Mutating a nanobody against a DksA C4-type protein

The target is a DksA C4-type domain-containing protein from Chloroflexota.

Target sequence: MAIDRLPRAEARVTEGQREAIEEAMRIIVEEDRERGVDPFATFGCRRCGKQRQLIGSVDYEGIRLCNSCATRFEMARMTGKARSAAAFVGQTTNAH

Starting nanobody, numbered sequentially along the chain: QVQLQESGGGLVQAGGSLRLSCAASGSTFGIIAMGWYRQAPGKEREFVATITRRGRARYADSVKGRFTISRDNAKNTVYLQMNSLKPEDTAVYYCAVFLYDDDGGFKLKVYWGQGTQVTVSS

Structure prediction before any mutation:
Amino acid sequence: MAIDRLPRAEARVTEGQREAIEEAMRIIVEEDRERGVDPFATFGCRRCGKQRQLIGSVDYEGIRLCNSCATRFEMARMTGKARSAAAFVGQTTNAH
Amino acid sequence: QVQLQESGGGLVQAGGSLRLSCAASGSTFGIIAMGWYRQAPGKEREFVATITRRGRARYADSVKGRFTISRDNAKNTVYLQMNSLKPEDTAVYYCAVFLYDDDGGFKLKVYWGQGTQVTVSS
Repeated sequence: MAIDRLPRAEARVTEGQREAIEEAMRIIVEEDRERGVDPFATFGCRRCGKQRQLIGSVDYEGIRLCNSCATRFEMARMTGKARSAAAFVGQTTNAH
Repeated sequence: QVQLQESGGGLVQAGGSLRLSCAASGSTFGIIAMGWYRQAPGKEREFVATITRRGRARYADSVKGRFTISRDNAKNTVYLQMNSLKPEDTAVYYCAVFLYDDDGGFKLKVYWGQGTQVTVSS
């Protein structure tokens, strides 16, 4: 379905991999619904500006970053290139 | 890119206990769930337990009440405490981590550990 590129040569999405992913998604969705959260909601990522799903996103003191940008922020913080999410968001590469 | 290091497997008598660990390193900040699967000789890999980032756990019926999954988010490590072990628990136990990556064309990916052998003697 959303798998148009296989990771590395030996990997295809097998039935076992699909089943594991579906199982993980089920528990995440159940958890979010118990909290009154729409697991399929979207938000605007403060760094990349794209509409992203809340799944995988991280809120840093009121600044919500999508999974990809949160990963990049955590690396930048660990290497001393950003002290906070606010500083990281201000380091935009496309601030127009 | 996530690297997984499993430990804690071994040989144990029926009724005994083992604690498995799996430490994730590398690009781990997108991990939204972690879990354990097992595969006995001649059988398909089967679900054992999954835990979310917030700590919600789910178990296979065959291990409920005997196994407890937990995680340490600061260490990106998942644990499986296995109590009241039975010979039918004998299997290779695989750590799984579930990473959300919307840049790679997939909404959720799974990464597997190398497996750790658990052998329960009668």

Every structure and binding outcome here is a computational prediction, not a measurement.

1. After F29T in CDR1 and D102Q in CDR3, the predicted interface is more stable. F29 rests against target T71, whereas T29 hydrogen-bonds to it through the backbone and contacts target R72. Q102 gives up the aspartate's salt bridge to target R52 but keeps the hydrogen bond to target S68, adding a bond to the target's N67 backbone and contact with C66. An amide can both donate and accept hydrogen bonds, which may suit this polar patch. Both mutations enter the baseline.

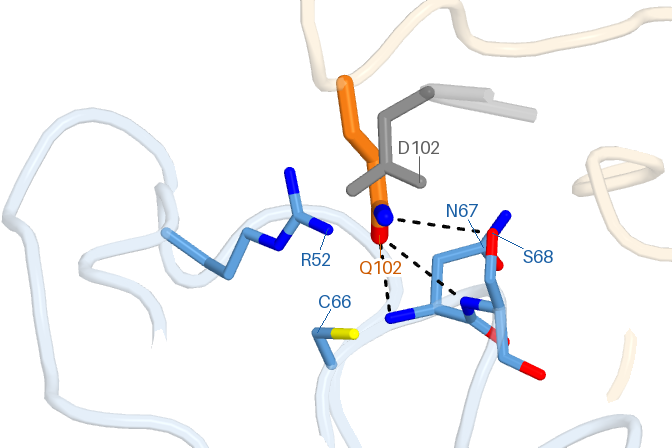
D102Q beside target R52, C66, N67 and S68, with the old side chain gray, the new one orange and target residues blue. Only one of the repeated predictions is pictured each time, with dashes for its possible hydrogen bonds; the text goes by what most predictions agree on, which may be fewer bonds.

2. The CDR2 mutations R54S and R58M are predicted to weaken the interaction with the target. S54 removes a positive charge near target R35 and hydrogen-bonds to target E31. M58 still lies against target I27 but cannot form the arginine's salt bridges to target E23 and E30. That loss may outweigh any relief of repulsion.

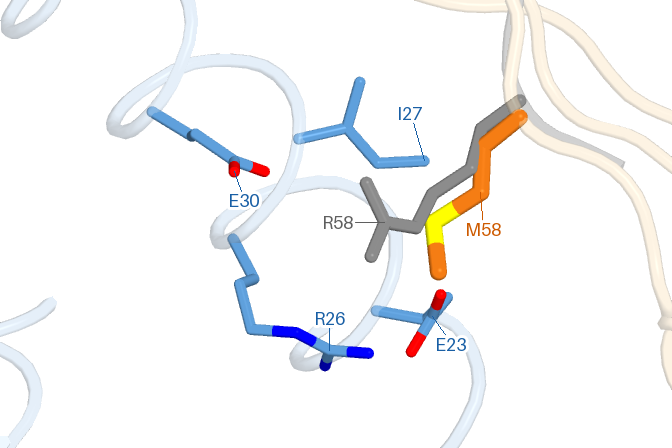
R58M with target E23, R26, I27 and E30.

3. With F98Y and F106L in CDR3, the binder's modelled hold is about unchanged. Y98 stays against target A20 and A24 but leaves I21. L106 gives up the phenylalanine's contacts with target F40 and Q53, suggesting that this ring contributes little. Neither mutation is kept.

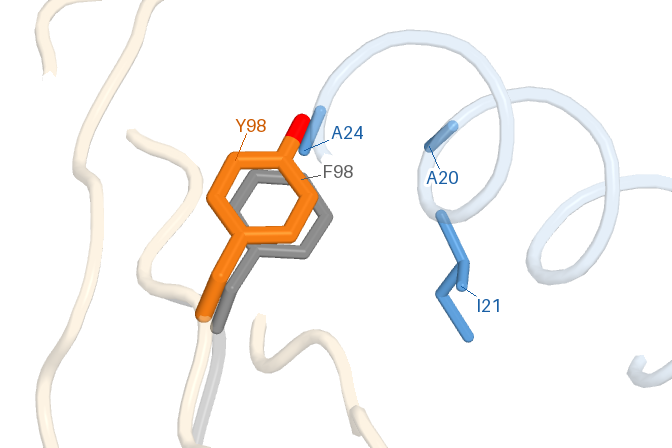
F98Y with target A20, I21 and A24.

4. When Y100F and Q102M go into CDR3, predicted affinity falls. F100 still meets target I55 but lacks the hydroxyl that bonds to target Q53. M102 retains contact with target R52 and loses the hydrogen bonds to the target's N67 backbone and S68. Similar bulk without the polar groups seems insufficient here.

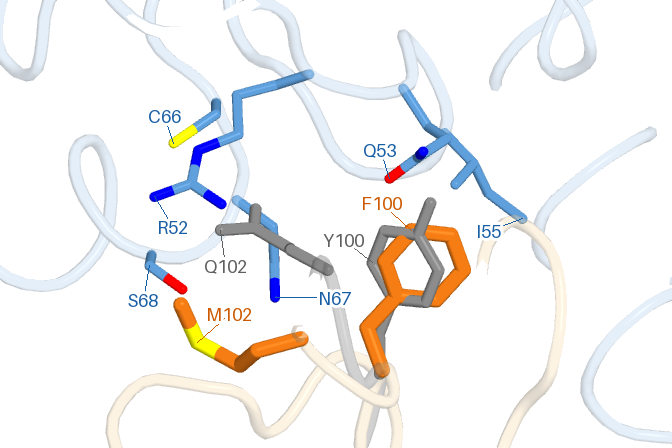
Q102M and Y100F with target R52, Q53, I55, C66, N67 and S68.

5. After R53H and G55F in CDR2, the modelled interface is far less stable. R53 hydrogen-bonds to target N67 and T71, while the shorter histidine bonds to the backbone of target G56 instead. F55 finds no steady partner where glycine grazed target E31. The CDR1 backbone also loses bonds to target N67 and T71, so the disturbance appears to spread between loops.

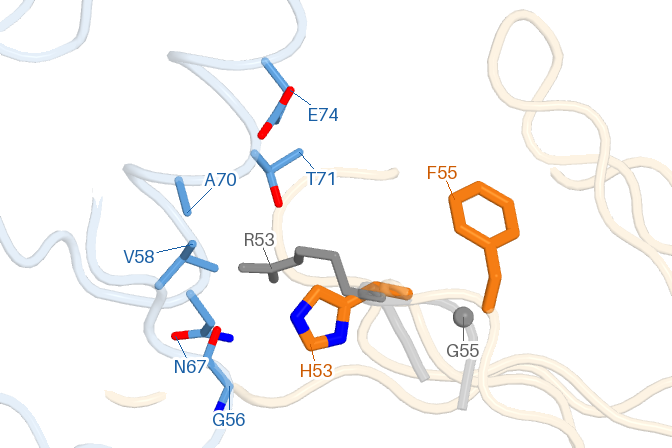
R53H and G55F with target G56, V58, N67, A70, T71 and E74.

6. R56T in CDR2 and Y100R in CDR3 together weaken the computed interaction. T56 hydrogen-bonds to target E31 but gives up salt bridges to target E30 and E34, a likely cost beside this acidic helix. R100 keeps a bond to target Q53 while trading the hydrophobic target I55 for N67. Binder R58 also loses its salt bridge to target E23.

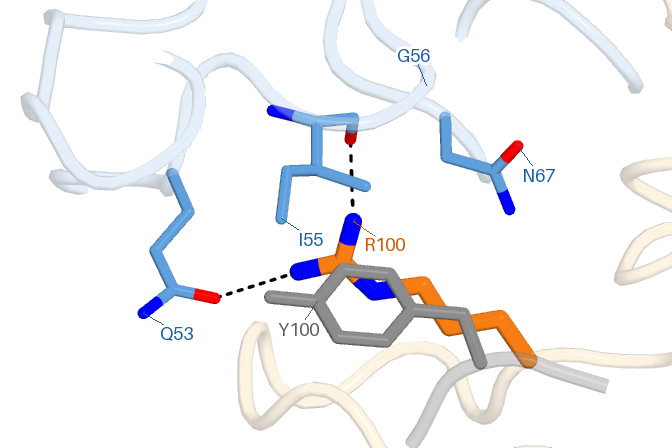
Y100R with target Q53, I55, G56 and N67.

7. With R53H in CDR2 and Y100L in CDR3, the predicted hold loosens. Histidine again loses the arginine's bonds to target N67 and T71, and now only brushes target G56. L100 contacts target I55 and N67, but its side chain cannot hydrogen-bond to target Q53. Either loss could explain the result.

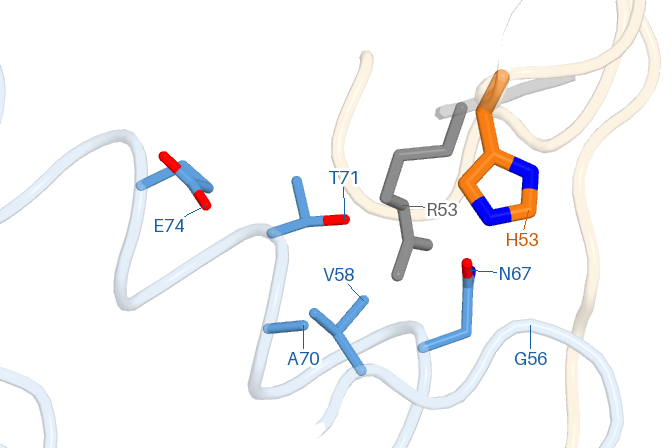
R53H with target G56, V58, N67, A70, T71 and E74.

8. When Q102F and L108N go into CDR3, expected affinity falls sharply. In the baseline, Q102 bonds to target N67 and S68, and L108 covers target I21 and M25. The mutant cannot be placed reliably, so its contacts are unknown. Plausibly both sites are mismatched, with a nonpolar ring at the polar patch and an amide at the hydrophobic one.

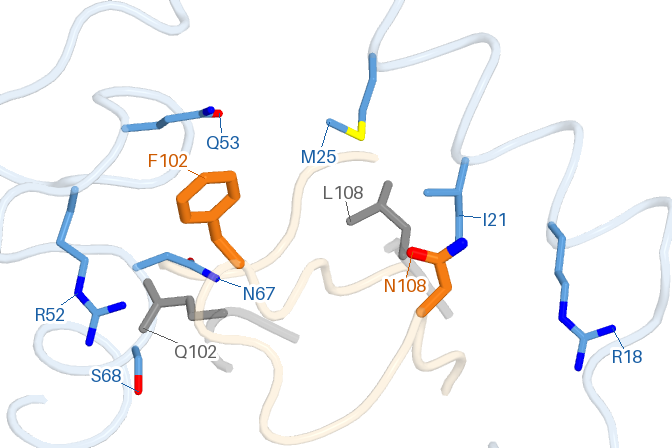
Q102F and L108N with target R18, I21, M25, R52, Q53, N67 and S68.

9. After I32L in CDR1 and V110K in CDR3, the interface is predicted to be far less stable. I32 sits among target I28, I55, G56 and N67, and V110 against target Q17 and I21. No dependable arrangement emerges for the mutant. Altered branching at 32 or a charge beside target I21 could be responsible.

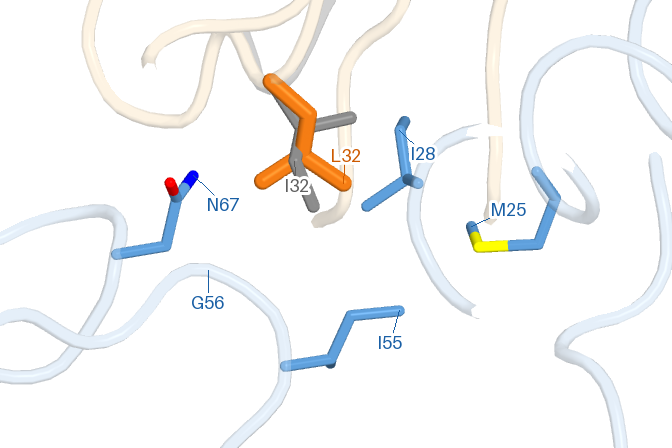
I32L with target M25, I28, I55, G56 and N67.

10. The predicted effect of A57V in CDR2 and L108Y in CDR3 is a weaker interaction. V57 loses the alanine's marginal contact with target I27. Y108 keeps target I21 and M25 and reaches P7, but binder I32 leaves target I55 and G56, and binder T29 loses its backbone bond to target T71. The added bulk may shift the binder at CDR1's expense.

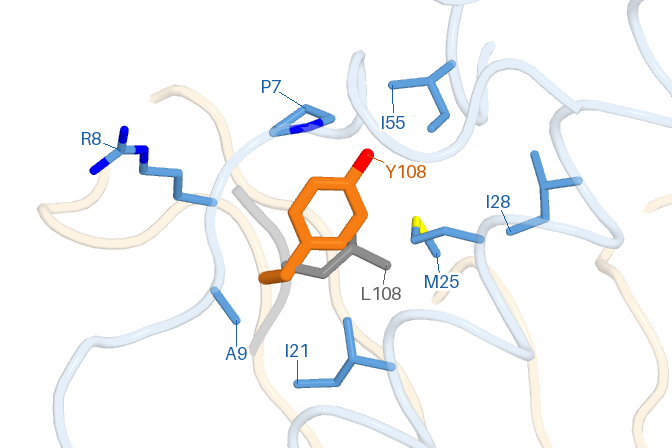
L108Y with target P7, R8, A9, I21, M25, I28 and I55.

11. With T29K in CDR1 and Y100S in CDR3, the modelled hold loosens. K29 loses the backbone bond to target T71 and brings a positive charge close to target R72. The small S100 gives up target I55 and merely grazes target Q53. Repulsion and lost contact probably both contribute.

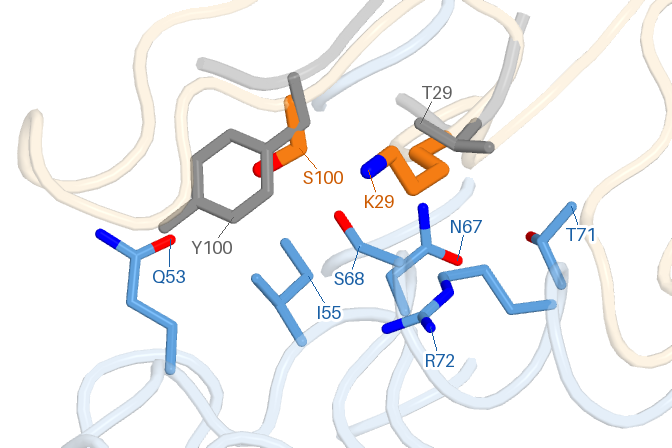
T29K and Y100S with target Q53, I55, N67, S68, T71 and R72.

12. When L99R and K109N go into CDR3, predicted affinity rises. Position 99 has no steady target contact before or after, and 109 loses only a faint one with target I21. Elsewhere, binder Y100 gains target M25, the backbone bond to target T71 passes from binder T29 to G30, and binder R53 loses bonds to target T71 and the N67 backbone. These contacts do not clearly explain the gain, which may be indirect. Both mutations join the baseline.

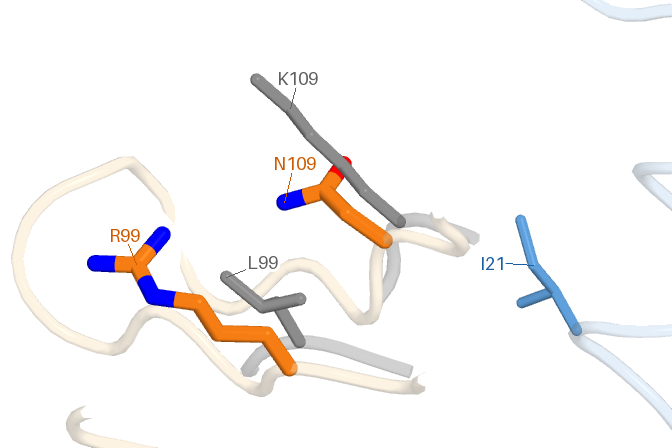
K109N and L99R with target I21.

13. After T29F in CDR1 and Q102S in CDR3, the computed interface is far less stable. Restoring phenylalanine trades target S68 and R72 for T71. In this baseline Q102 lies against target R52 and Q53 and bonds to the Q53 backbone and N67, whereas serine only skims target S68. It seems too short to span the patch. Binder A33 and T52 also leave target I28.

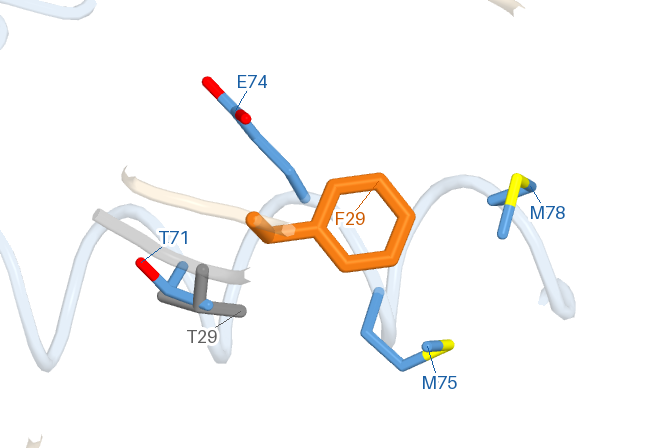
T29F with target T71, E74, M75 and M78, the old binder overlaid on the new pose.

14. R54N in CDR2 and L108M in CDR3 are expected to weaken the interaction. N54 keeps target E31 but leaves target R35. M108 retains target I21 and M25 while losing A24 and I28, suggesting that branched leucine fits this surface better. As in step 2, a pair that removes the like charge near target R35 brings no net benefit.

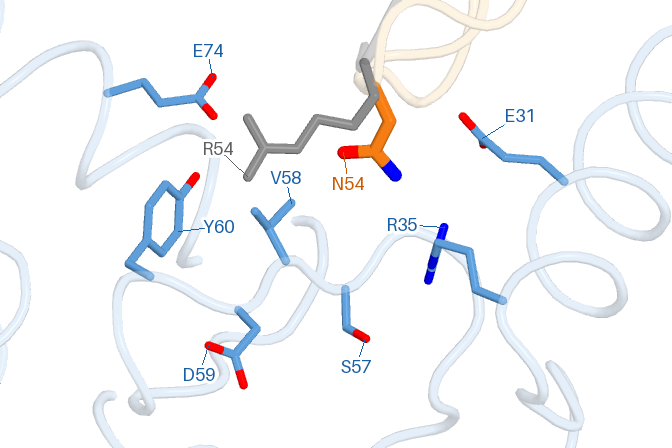
R54N with target E31, R35, S57, V58, D59, Y60 and E74.

15. With R53A and G55Y in CDR2, the predicted hold loosens greatly. Alanine removes the arginine's contact with target T71 and its salt bridge to target E74, and Y55 makes no lasting contact in return. Binder A33 and T52 lose target I28. As in step 5, the cost of losing R53 cannot be separated from that of replacing glycine with a large ring.

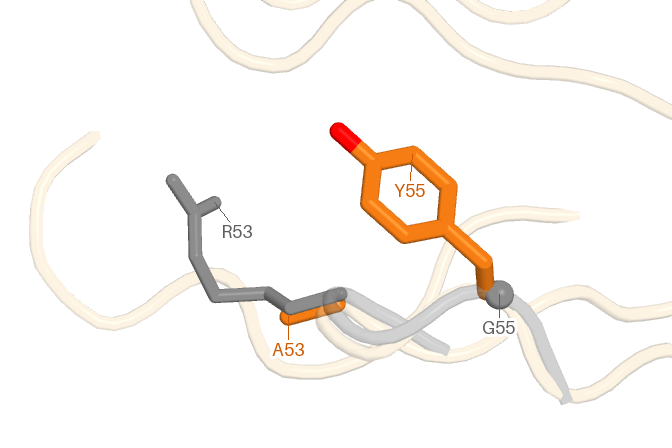
R53A and G55Y, with the old binder overlaid on the new pose.

16. When T28A goes into CDR1 and D103L into CDR3, computed affinity falls steeply. T28 has only a glancing contact with target T71, while D103 forms salt bridges with target K50 and R52. Neither replacement engages the target steadily, and binder Q102 slips from target Q53. The missing negative charge is the likelier cause.

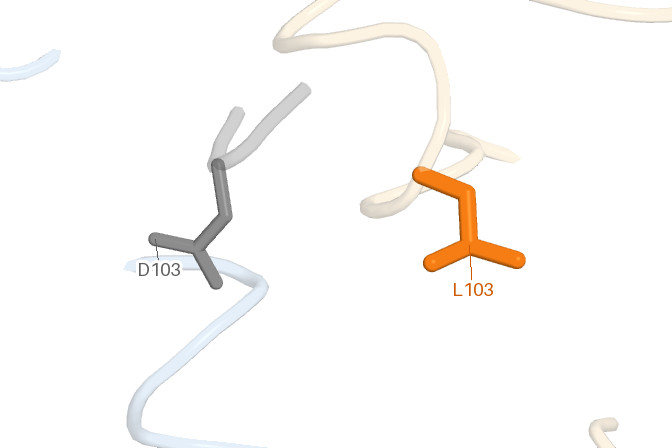
D103L, with the old binder overlaid on the new pose.

17. After G30N in CDR1 and Q102D in CDR3, the modelled interface is much less stable. N30 keeps the backbone bond to target N67 but loses that to T71. D102 drops the glutamine's hydrogen bonds and scarcely reaches target R52, while binder D103 loses its salt bridges to target K50 and R52. An extra acid might seem suited to this basic patch, but it may unsettle the existing pairing.

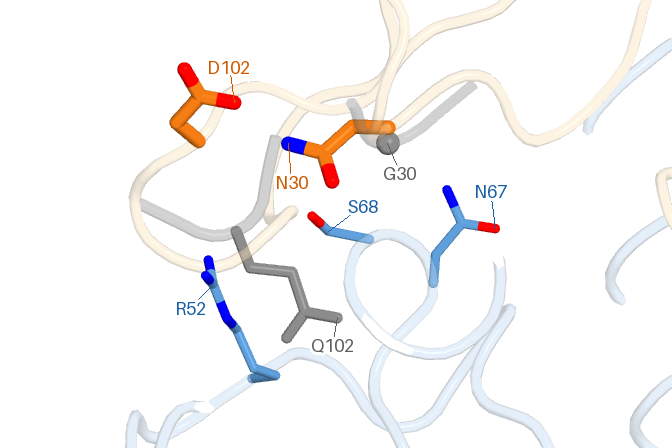
Q102D and G30N with target R52, N67 and S68, the old binder overlaid on the new pose.

18. R58K in CDR2 and F106S in CDR3 are predicted to strengthen the interaction. K58 keeps the salt bridge to target E23 and contact with I27, shedding both the bridge to target E30 and the arginine's closeness to positive target R26. Binder T50 gains target I27 as binder R56 leaves it. S106 only brushes target Q53, where the ring rested. Reduced repulsion may help, though neither mutation is tested alone. Both join the baseline.

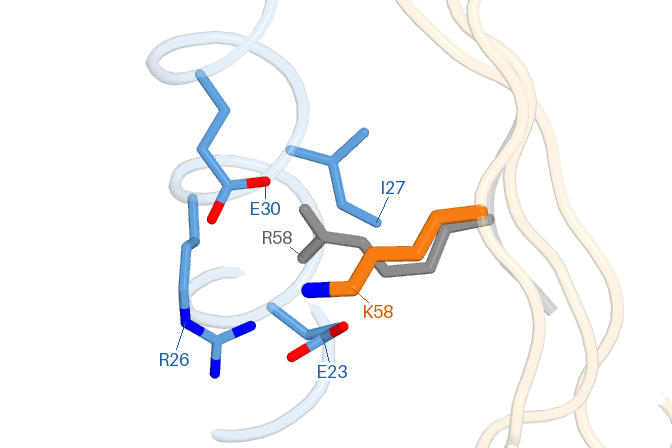
R58K with target E23, R26, I27 and E30.

19. With T52N and R53N in CDR2, the expected hold loosens drastically. In the baseline, T52 contacts target I28 and bonds to E31, while R53 reaches target G56, N67, T71 and E74. The mutant's placement is too uncertain to read contacts from, but asparagine plausibly lacks the length and charge used at 53.

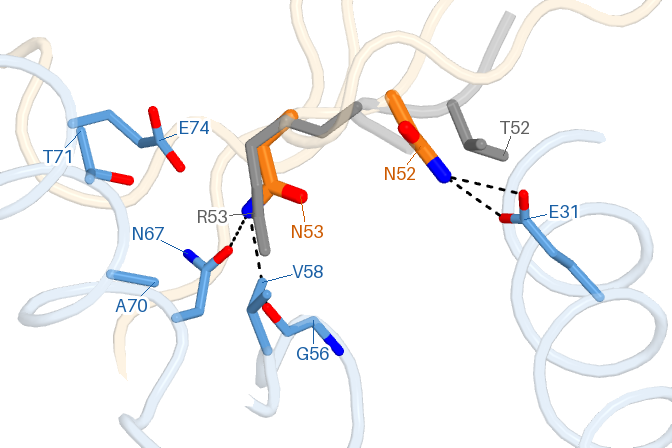
R53N and T52N with target E31, G56, V58, N67, A70, T71 and E74.

The best design is the baseline from step 18, carrying F29T, R58K, L99R, D102Q, F106S and K109N. It is predicted to bind far better than the start, with a confidently modelled interface.

Final sequence: QVQLQESGGGLVQAGGSLRLSCAASGSTTGIIAMGWYRQAPGKEREFVATITRRGRAKYADSVKGRFTISRDNAKNTVYLQMNSLKPEDTAVYYCAVFRYDQDGGSKLNVYWGQGTQVTVSS

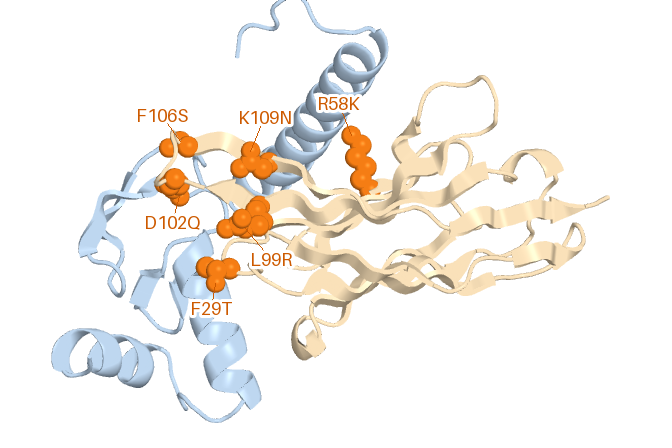
The final complex, with the target pale blue, the binder pale orange and side chains that differ from the start as orange spheres.

The predictions favor hydrophobic cover for target A20, I21, A24, M25, I28 and I55, supplied by binder I32, F98, Y100, L108 and V110, with framework Y37 and W112. Around it they favor complementary charges: binder K58 for target E23, binder R56 for target E30 and E34, binder R53 for target E74, and binder D103 for target K50 and R52. Hydrogen bonds complete the fit, with binder Y100 and Q102 addressing target Q53, binder T52 meeting target E31, and small residues at binder 29 and 30 lying close to the target helix from N67 to R72.

Because mutations come in pairs, preferences at single positions remain inferences. In the binder, the predictions disfavor replacing R53, Y100, Q102 or L108, removing charge at 54, 56, 58 or 103, placing a large ring at 55, and putting lysine at 29 or 110. The ring at 106 appears dispensable, and that position, with 99 and 109, seems to offer the most room for change.